The target was a putative pterin-4-alpha-carbinolamine dehydratase from Nocardiopsaceae.

Target sequence: MRVLSEEEISTALASLAHWEHQADALARLAPTDDPAGMRAAVDSVSGAERDHVATRAAPNGLVVRVATPGAGVTDTDVELAARIEQTIEMGGSDARPQPPGGR

Starting minibinder sequence: HPKSPTEIEIEELKGLYEIFNRVYKRLVEEYKEAKKQGASKEIVGKKLKLVKKYAKALKGMKEKIRELEAKLAREQAQ

This is the structural model for those sequences.
């Protein structure tokens, strides 16, 4: 895993529009009426990288932070944030993603 | 000036509110742009639903911050 510069993080976040870089972590607010259920889903998709993830319940939402312990934001953290984003979108969306030009 | 646990929590939530309010504003602009470009009713509706869910979560955050500020004022009055 490789620690990312500020510019590299900014570039990576261009494709993670709901995520922000704050205090040496990637942060996302996941709106939900069930923060505990959302936390469980996030923990499940995090797998072996669970120690990279911190969650905090907020009114009507869950705050998710992703960083590599002792290092900052790495390329692994960007990939993990993308997995978590898909989980958050599924919890808030009823539509399946469709590939371009596919059926 | 050591900060109380209440002061620390206020500062943390305010920081989170600020960054997520920026995300909210981007979501609002995405919703407006989708309407302007004539995106499908389904796409526009999903973007509006997301904007509303985000707004509700941010409102809850702001209410929690105000609650903590009142708690801090009571703590400092003793």
């Amino acid at each position: 895993m490789r620690v990312l510069s500020e510019e590299e993080i900014s570039t990576a976040l261009a494709s993670l529009a709901h995520w922000e870089h704050q205090a040496d972590a990637l942060a996302r607010l996941a709106p939900t009426d069930d923060p505990a259920g959302m936390r469980a889903a996030v923990d499940s998709v995090s797998g072996a990288e669970r120690d990279h993830v911190a969650t905090r319940a907020a009114p009507n939402g869950l705050v998710v932070r992703v960083a590599t312990p002792g290092a900052g934001v790495t390329d692994t953290d960007v990939e993990l944030a993308a997995r978590i984003e898909q989980t958050i979108e599924m919890g808030g969306s009823d539509a399946r993603p469709q590939p371009p030009g596919g059926r | 000036h050591p900060k109380s646990p209440t002061e620390i929590e206020i500062e943390e939530l305010k920081g989170l509110y600020e960054i997520f309010n920026r995300v909210y504003k981007r979501l609002v602009e995405e919703y407006k742009e989708a309407k302007k470009q004539g995106a499908s009713k389904e796409i526009v509706g999903k973007k509006l639903k997301l904007v509303k869910k985000y707004a509700k979560a941010l409102k809850g955050m702001k209410e929690k911050i105000r609650e903590l500020e009142a708690k801090l004022a009571r703590e400092q009055a003793q």

All structures and binding outcomes described here were predicted by computation, not measured.

In round 1, putting E12I/M61Q into the binder lowered its predicted affinity for the target. Glu12, on the binder's first helix, had formed a salt bridge with target Arg56, and Met61, on the second helix, had rested against target Leu29. The binder shifted, leaving Ile12 against target Glu7, Glu8 and Thr11, and Gln61 just brushing target Ser15. Binder Leu13, Leu16 and Arg22 also lost contacts. Removing either the charge pair or the nonpolar contact could have caused the slip. The starting design remained the baseline.

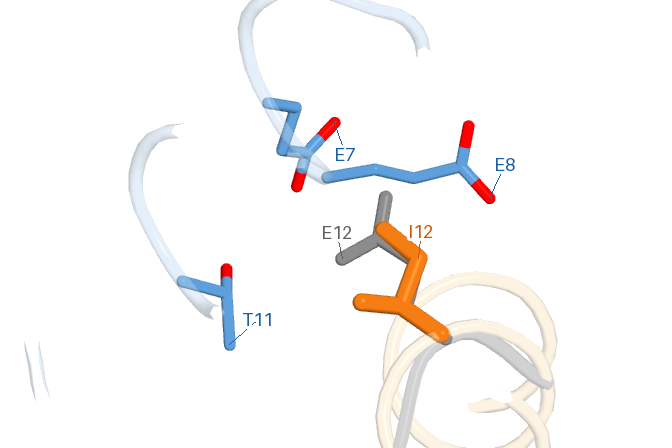
E12I near target Glu7, Glu8 and Thr11, with the old binder laid onto the new pose, the old side chain in gray, the new one in orange and target residues in blue. Each close-up shows one of several predicted models, with close polar atoms joined by dashes; only those that persist from model to model count as bonds in the text.

In round 2, the A57V variant was predicted to bind more strongly than the baseline. Ala57, on the second helix, had touched only target Leu29, whereas valine also reached target Pro31 and Asn60. Its extra methyl groups probably filled spare room between strand and loop, outweighing the contact that binder Leu58 lost with Leu29. A57V was carried forward.

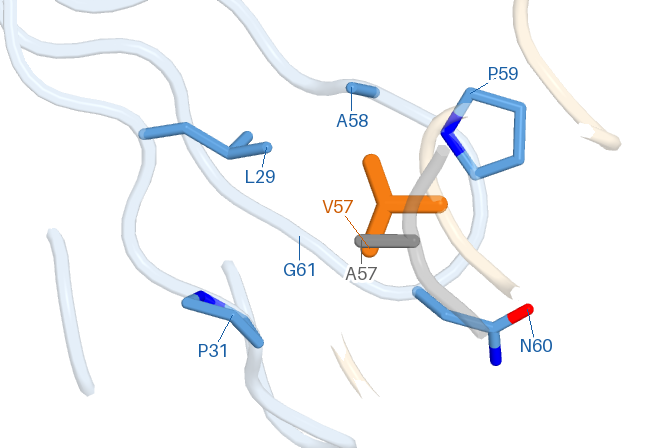
A57V with target Leu29, Pro31 and Ala58 through Gly61.

For the modelled complex in round 3, E12R/A77Q was strongly affinity-reducing. The binder adopted a different pose, with Arg12 forming a salt bridge to target Glu7, a hydrogen bond to Thr11 and a contact with Glu8. Position 77, on the second helix, had no lasting target contact before or after. The likelier cause was therefore the charge reversal, which replaced an acidic partner of target Arg56 with a like charge. Neither change was kept.

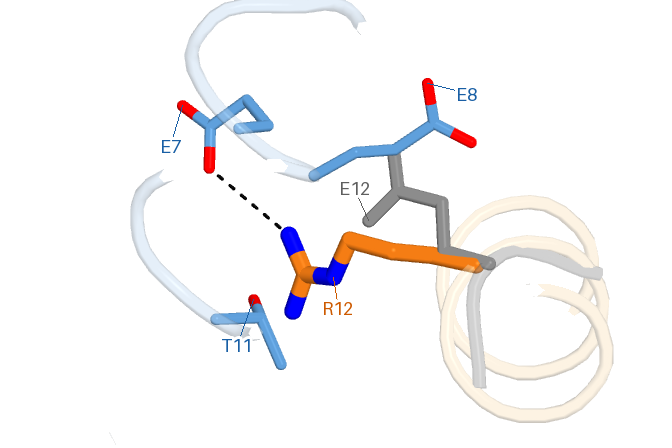
E12R near target Glu7, Glu8 and Thr11, with the old binder superimposed on the new pose.

When L27H went into the binder in round 4, predicted affinity fell sharply. This first-helix position lay against target His18, in a loop, as either leucine or histidine, so the contacts did not explain the loss. A polar, rigid ring may simply have suited the spot less well than an aliphatic chain. Leu27 stayed.

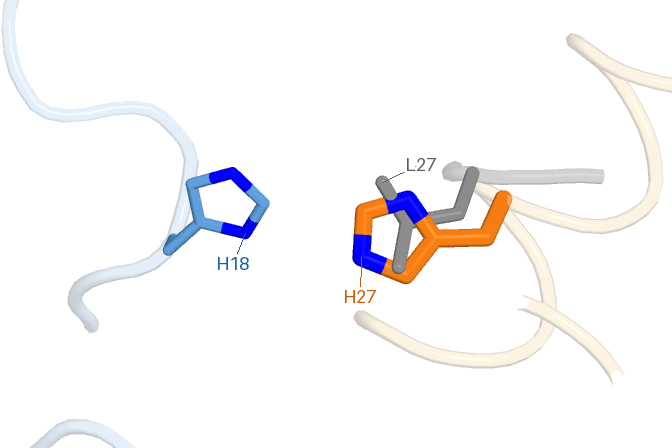
L27H beside target His18.

The K53I variant of round 5 was expected to bind far less strongly than the baseline. Both lysine and isoleucine at this second-helix position met target Pro31, but binder Val57 lost its own contact with that proline. Isoleucine branches close to the backbone and may have crowded a space that flexible lysine could share. The change was dropped.

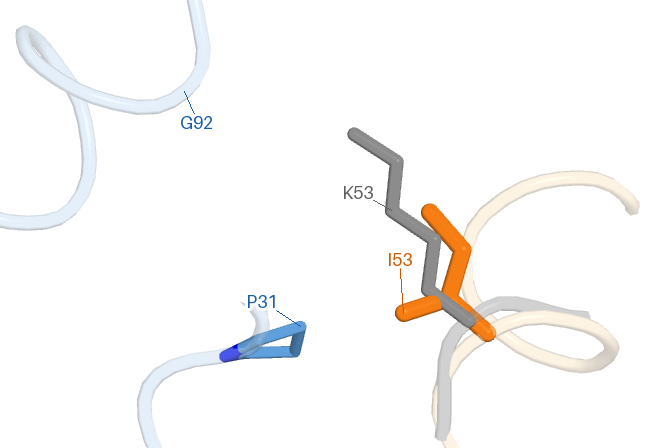
K53I with target Pro31 and Gly92.

In round 6, E9K/E42K greatly reduced computed affinity. Glu9, on the first helix, had made a salt bridge with target Arg56. With lysine there, the binder sat differently and Lys9 only grazed target Glu7. Position 42, on the second helix, made no stable contact in either form. As in round 3, a positive charge in place of an acid facing Arg56 probably displaced the binder, although neither reversal was tested alone. The baseline was unchanged.

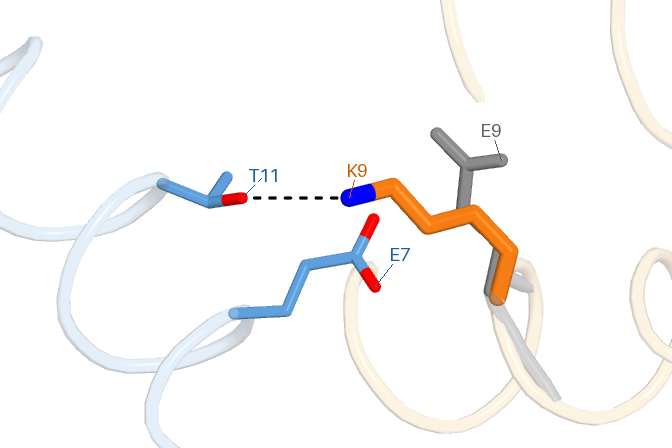
E9K near target Glu7 and Thr11, with the old binder overlaid on the new pose.

With K53G/K64Q in the binder in round 7, predicted affinity rose. Both positions lay on the second helix. Glycine gave up most of the contact that Lys53 had made with target Pro31, while Gln64 settled against target Pro59, a loop residue that Lys64 had not steadily engaged. The gain could have come from less crowding at Pro31, from the new loop contact, or from both. The pair joined A57V in the baseline.

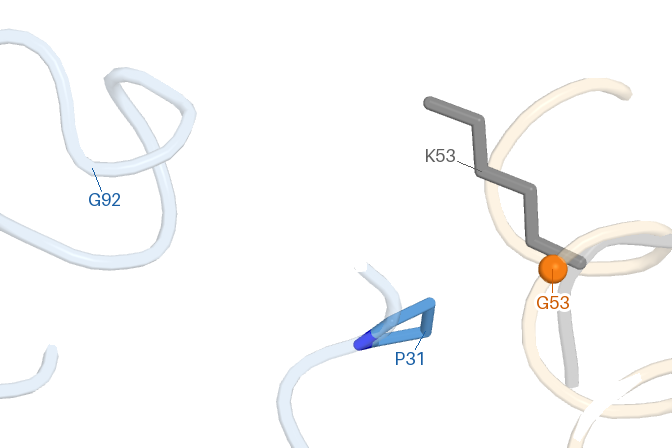
K53G with target Pro31 and Gly92.

In round 8, the I19A/Y54F variant was modelled as binding more tightly than the baseline. Ala19, on the first helix, kept isoleucine's contacts with target Glu20 and Gln22. Nearby, binder Leu16 gained contact with Gln22, and binder Arg22 now lay against Glu20, suggesting that the smaller residue let the helix sit closer. On the second helix, Phe54 lost tyrosine's hydrogen bond to the backbone of target Leu29 but still covered Leu29 and Pro31. The hydroxyl thus appeared dispensable here, though the contribution of each change could not be separated. Both were carried forward.

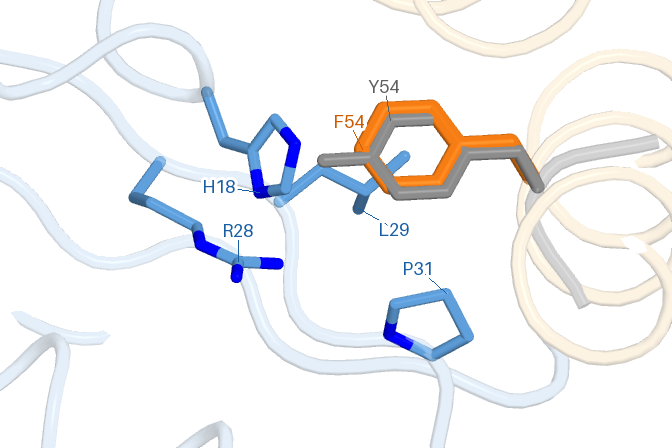
Y54F among target His18, Arg28, Leu29 and Pro31.

L16V/A19I, in round 9, was strongly affinity-reducing in the prediction. In the baseline, Leu16 had contacted target Gln22 and Val63, and Ala19 had contacted Glu20 and Gln22. The variant could not be placed reliably, so its contacts were unknown. Two beta-branched residues a turn apart may have fitted poorly against the target's strands or made the first helix less stable. Neither was retained.

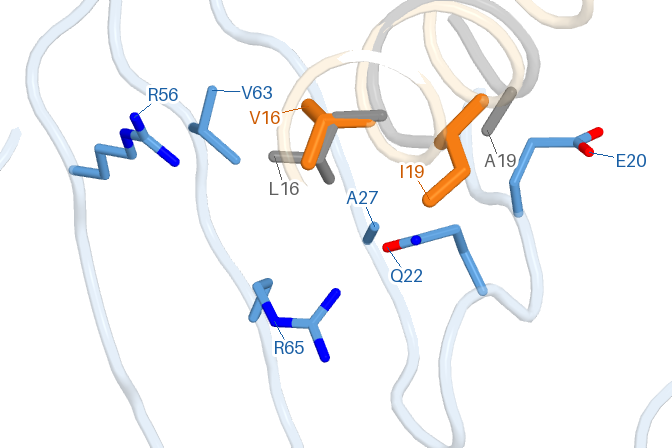
L16V/A19I laid onto the earlier design's pose, near target Glu20, Gln22, Ala27 and Val63.

Introducing L16A/F54A in round 10 made predicted affinity drop steeply. The changes trimmed a nonpolar side chain from each helix: Leu16 had faced target Gln22 and Val63, and Phe54 had faced Leu29 and Pro31. No dependable pose emerged. Loss of buried surface was a plausible cause, but this pair could not show which position mattered more. The baseline stood.

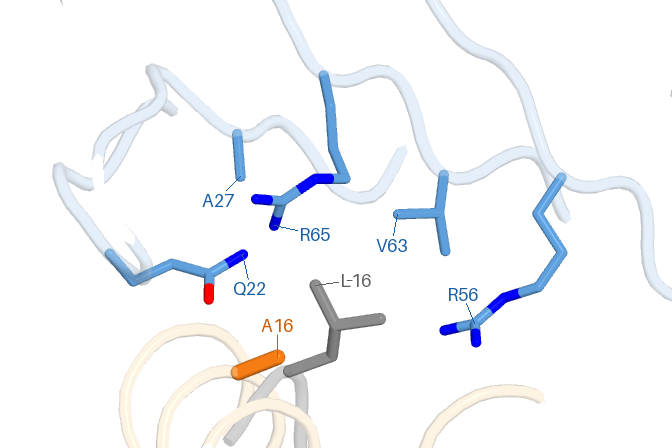
L16A with target Gln22, Ala27, Arg56, Val63 and Arg65.

In round 11, the K56N variant was predicted to bind about as strongly as the baseline. Lys56, on the second helix, had leaned on target Asn60, which the shorter asparagine scarcely reached. That loop contact seemed to contribute little. Lys56 was left in place.

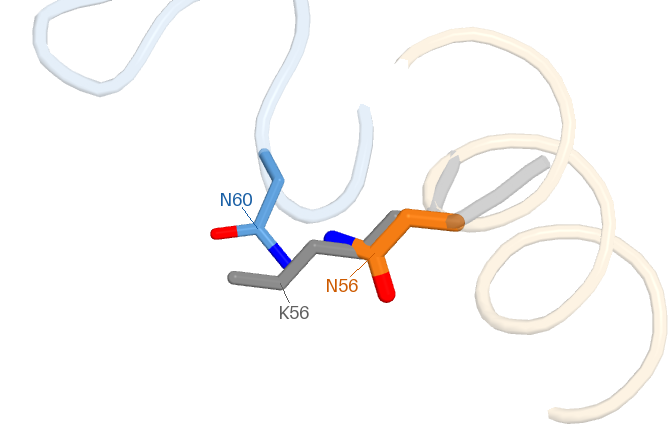
K56N beside target Asn60.

For the computed complex in round 12, L16Y/G53I was affinity-reducing. Tyr16 kept leucine's contacts with target Gln22 and Val63 and extended to Ala27 and Arg56. Ile53 pressed on target Pro31, while binder Leu50 lost its contact there. Isoleucine at 53 had also cost a neighbour its Pro31 contact in round 5, making it the likelier problem, although the effect of tyrosine alone was unknown. Both changes were set aside.

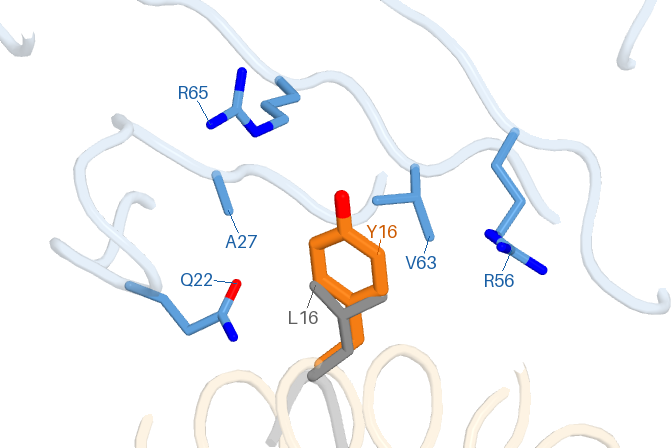
L16Y with target Gln22, Ala27, Arg56, Val63 and Arg65.

When L16N was put into the binder in round 13, predicted affinity roughly held. Asn16 made only glancing contact with target Gln22, Val63 and Arg65, and binder Leu13 lost contact with target Arg56. These thinner contacts did not explain the unchanged outcome. The tolerance of a polar residue here suggested that A19I and F54A had mattered in rounds 9 and 10, without clearing valine or alanine at 16. The baseline kept Leu16.

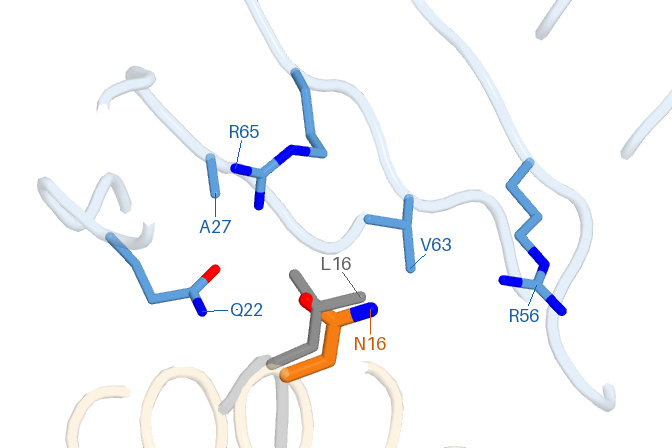
L16N with target Gln22, Ala27, Arg56, Val63 and Arg65.

The A19L variant of round 14 was expected to bind less strongly than the baseline. Leu19 still touched target Glu20 and Gln22, but binder Leu16 came away from Gln22, and binder Arg22 lost both its packing and its salt bridge with Glu20. This undid the contacts gained in round 8 and supported the inference that bulk at 19 held the first helix off the strand. Ala19 stayed.

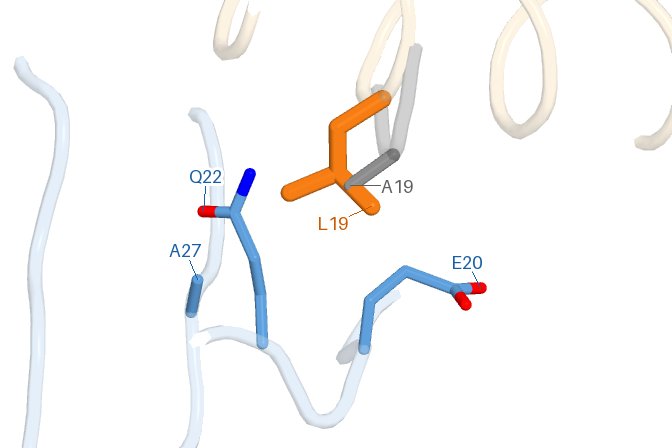
A19L with target Glu20, Gln22 and Ala27.

In round 15, R22Y/V57S caused a large reduction in modelled affinity. Tyrosine removed the charge with which Arg22, on the first helix, had paired with target Glu20. Serine put a small polar group where Val57 had met target Leu29, Pro31 and Asn60. Either loss could have mattered, but the variant's placement was too uncertain to show new contacts. It was not kept.

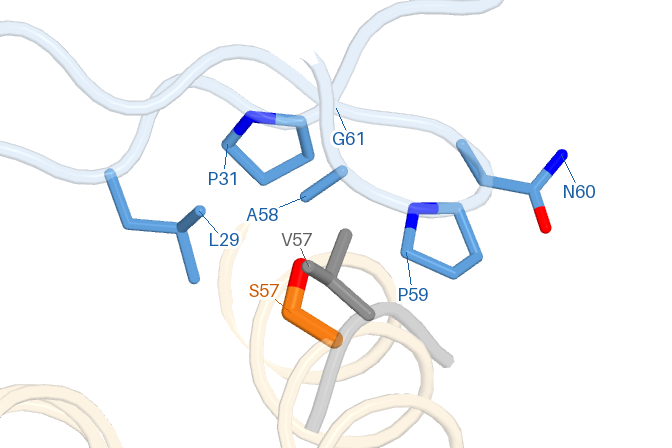
V57S overlaid on the earlier design's pose, near target Leu29, Pro31 and Asn60.

Putting R22Y/G60F into the binder in round 16 lowered predicted affinity sharply. The charge partner of target Glu20 was again removed, and a large ring replaced Gly60, a second-helix residue that had only skimmed target Pro59. Again no trustworthy pose was found. The shared R22Y pointed to a role for arginine, but it was never tested alone, and Phe60 might have collided with the target loop. The baseline was retained.

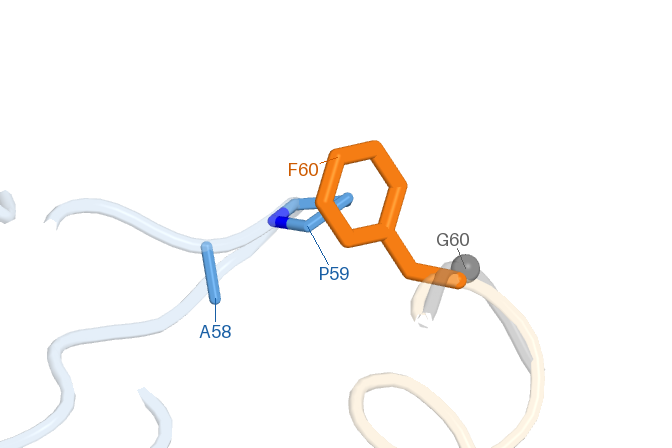
G60F laid onto the earlier design's pose, beside target Ala58 and Pro59.

The best design overall was the round 8 variant, carrying I19A/K53G/Y54F/A57V/K64Q, and its predicted binding ranked far above that of the start.

Final sequence: HPKSPTEIEIEELKGLYEAFNRVYKRLVEEYKEAKKQGASKEIVGKKLKLVKGFAKVLKGMKEQIRELEAKLAREQAQ

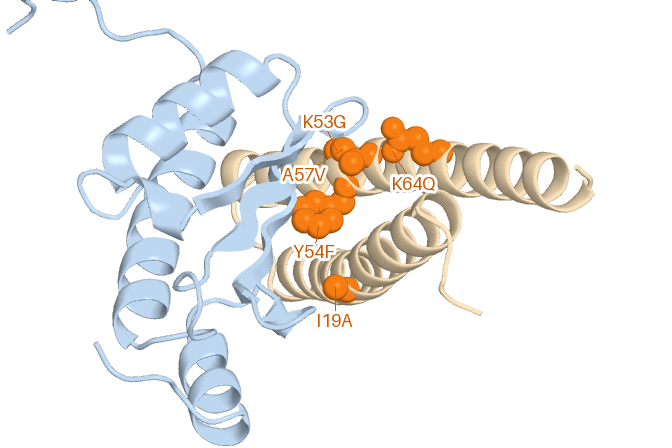
The whole final complex, with the target in pale blue, the binder in pale orange and side chains that differ from the start as orange spheres.

Taken together, the predictions favored a nonpolar centre laid across the target's strands. Binder Phe20, which was never varied, covered target Ala27, Arg28, Leu29 and Val63, while an aromatic ring at 54 and valine at 57 covered Leu29 and Pro31. At the target's loops, binder Val23 and Leu27 met His18, and binder Gln64 met Pro59. Complementary charges flanked this centre, with acids at binder positions 9 and 12 near target Arg56, although only Glu9 kept its salt bridge in the final complex, and arginines at 22 and 26 facing target Glu20.

The predictions also favored designs with small residues at binder positions 19 and 53, and they tolerated asparagine at 16 or 56. Single changes argued against leucine at 19, histidine at 27 and isoleucine at 53. Paired changes argued, less directly, against positive charge at 9 or 12, tyrosine at 22, a bulky residue at 60 and the loss of nonpolar surface at 54 or 57.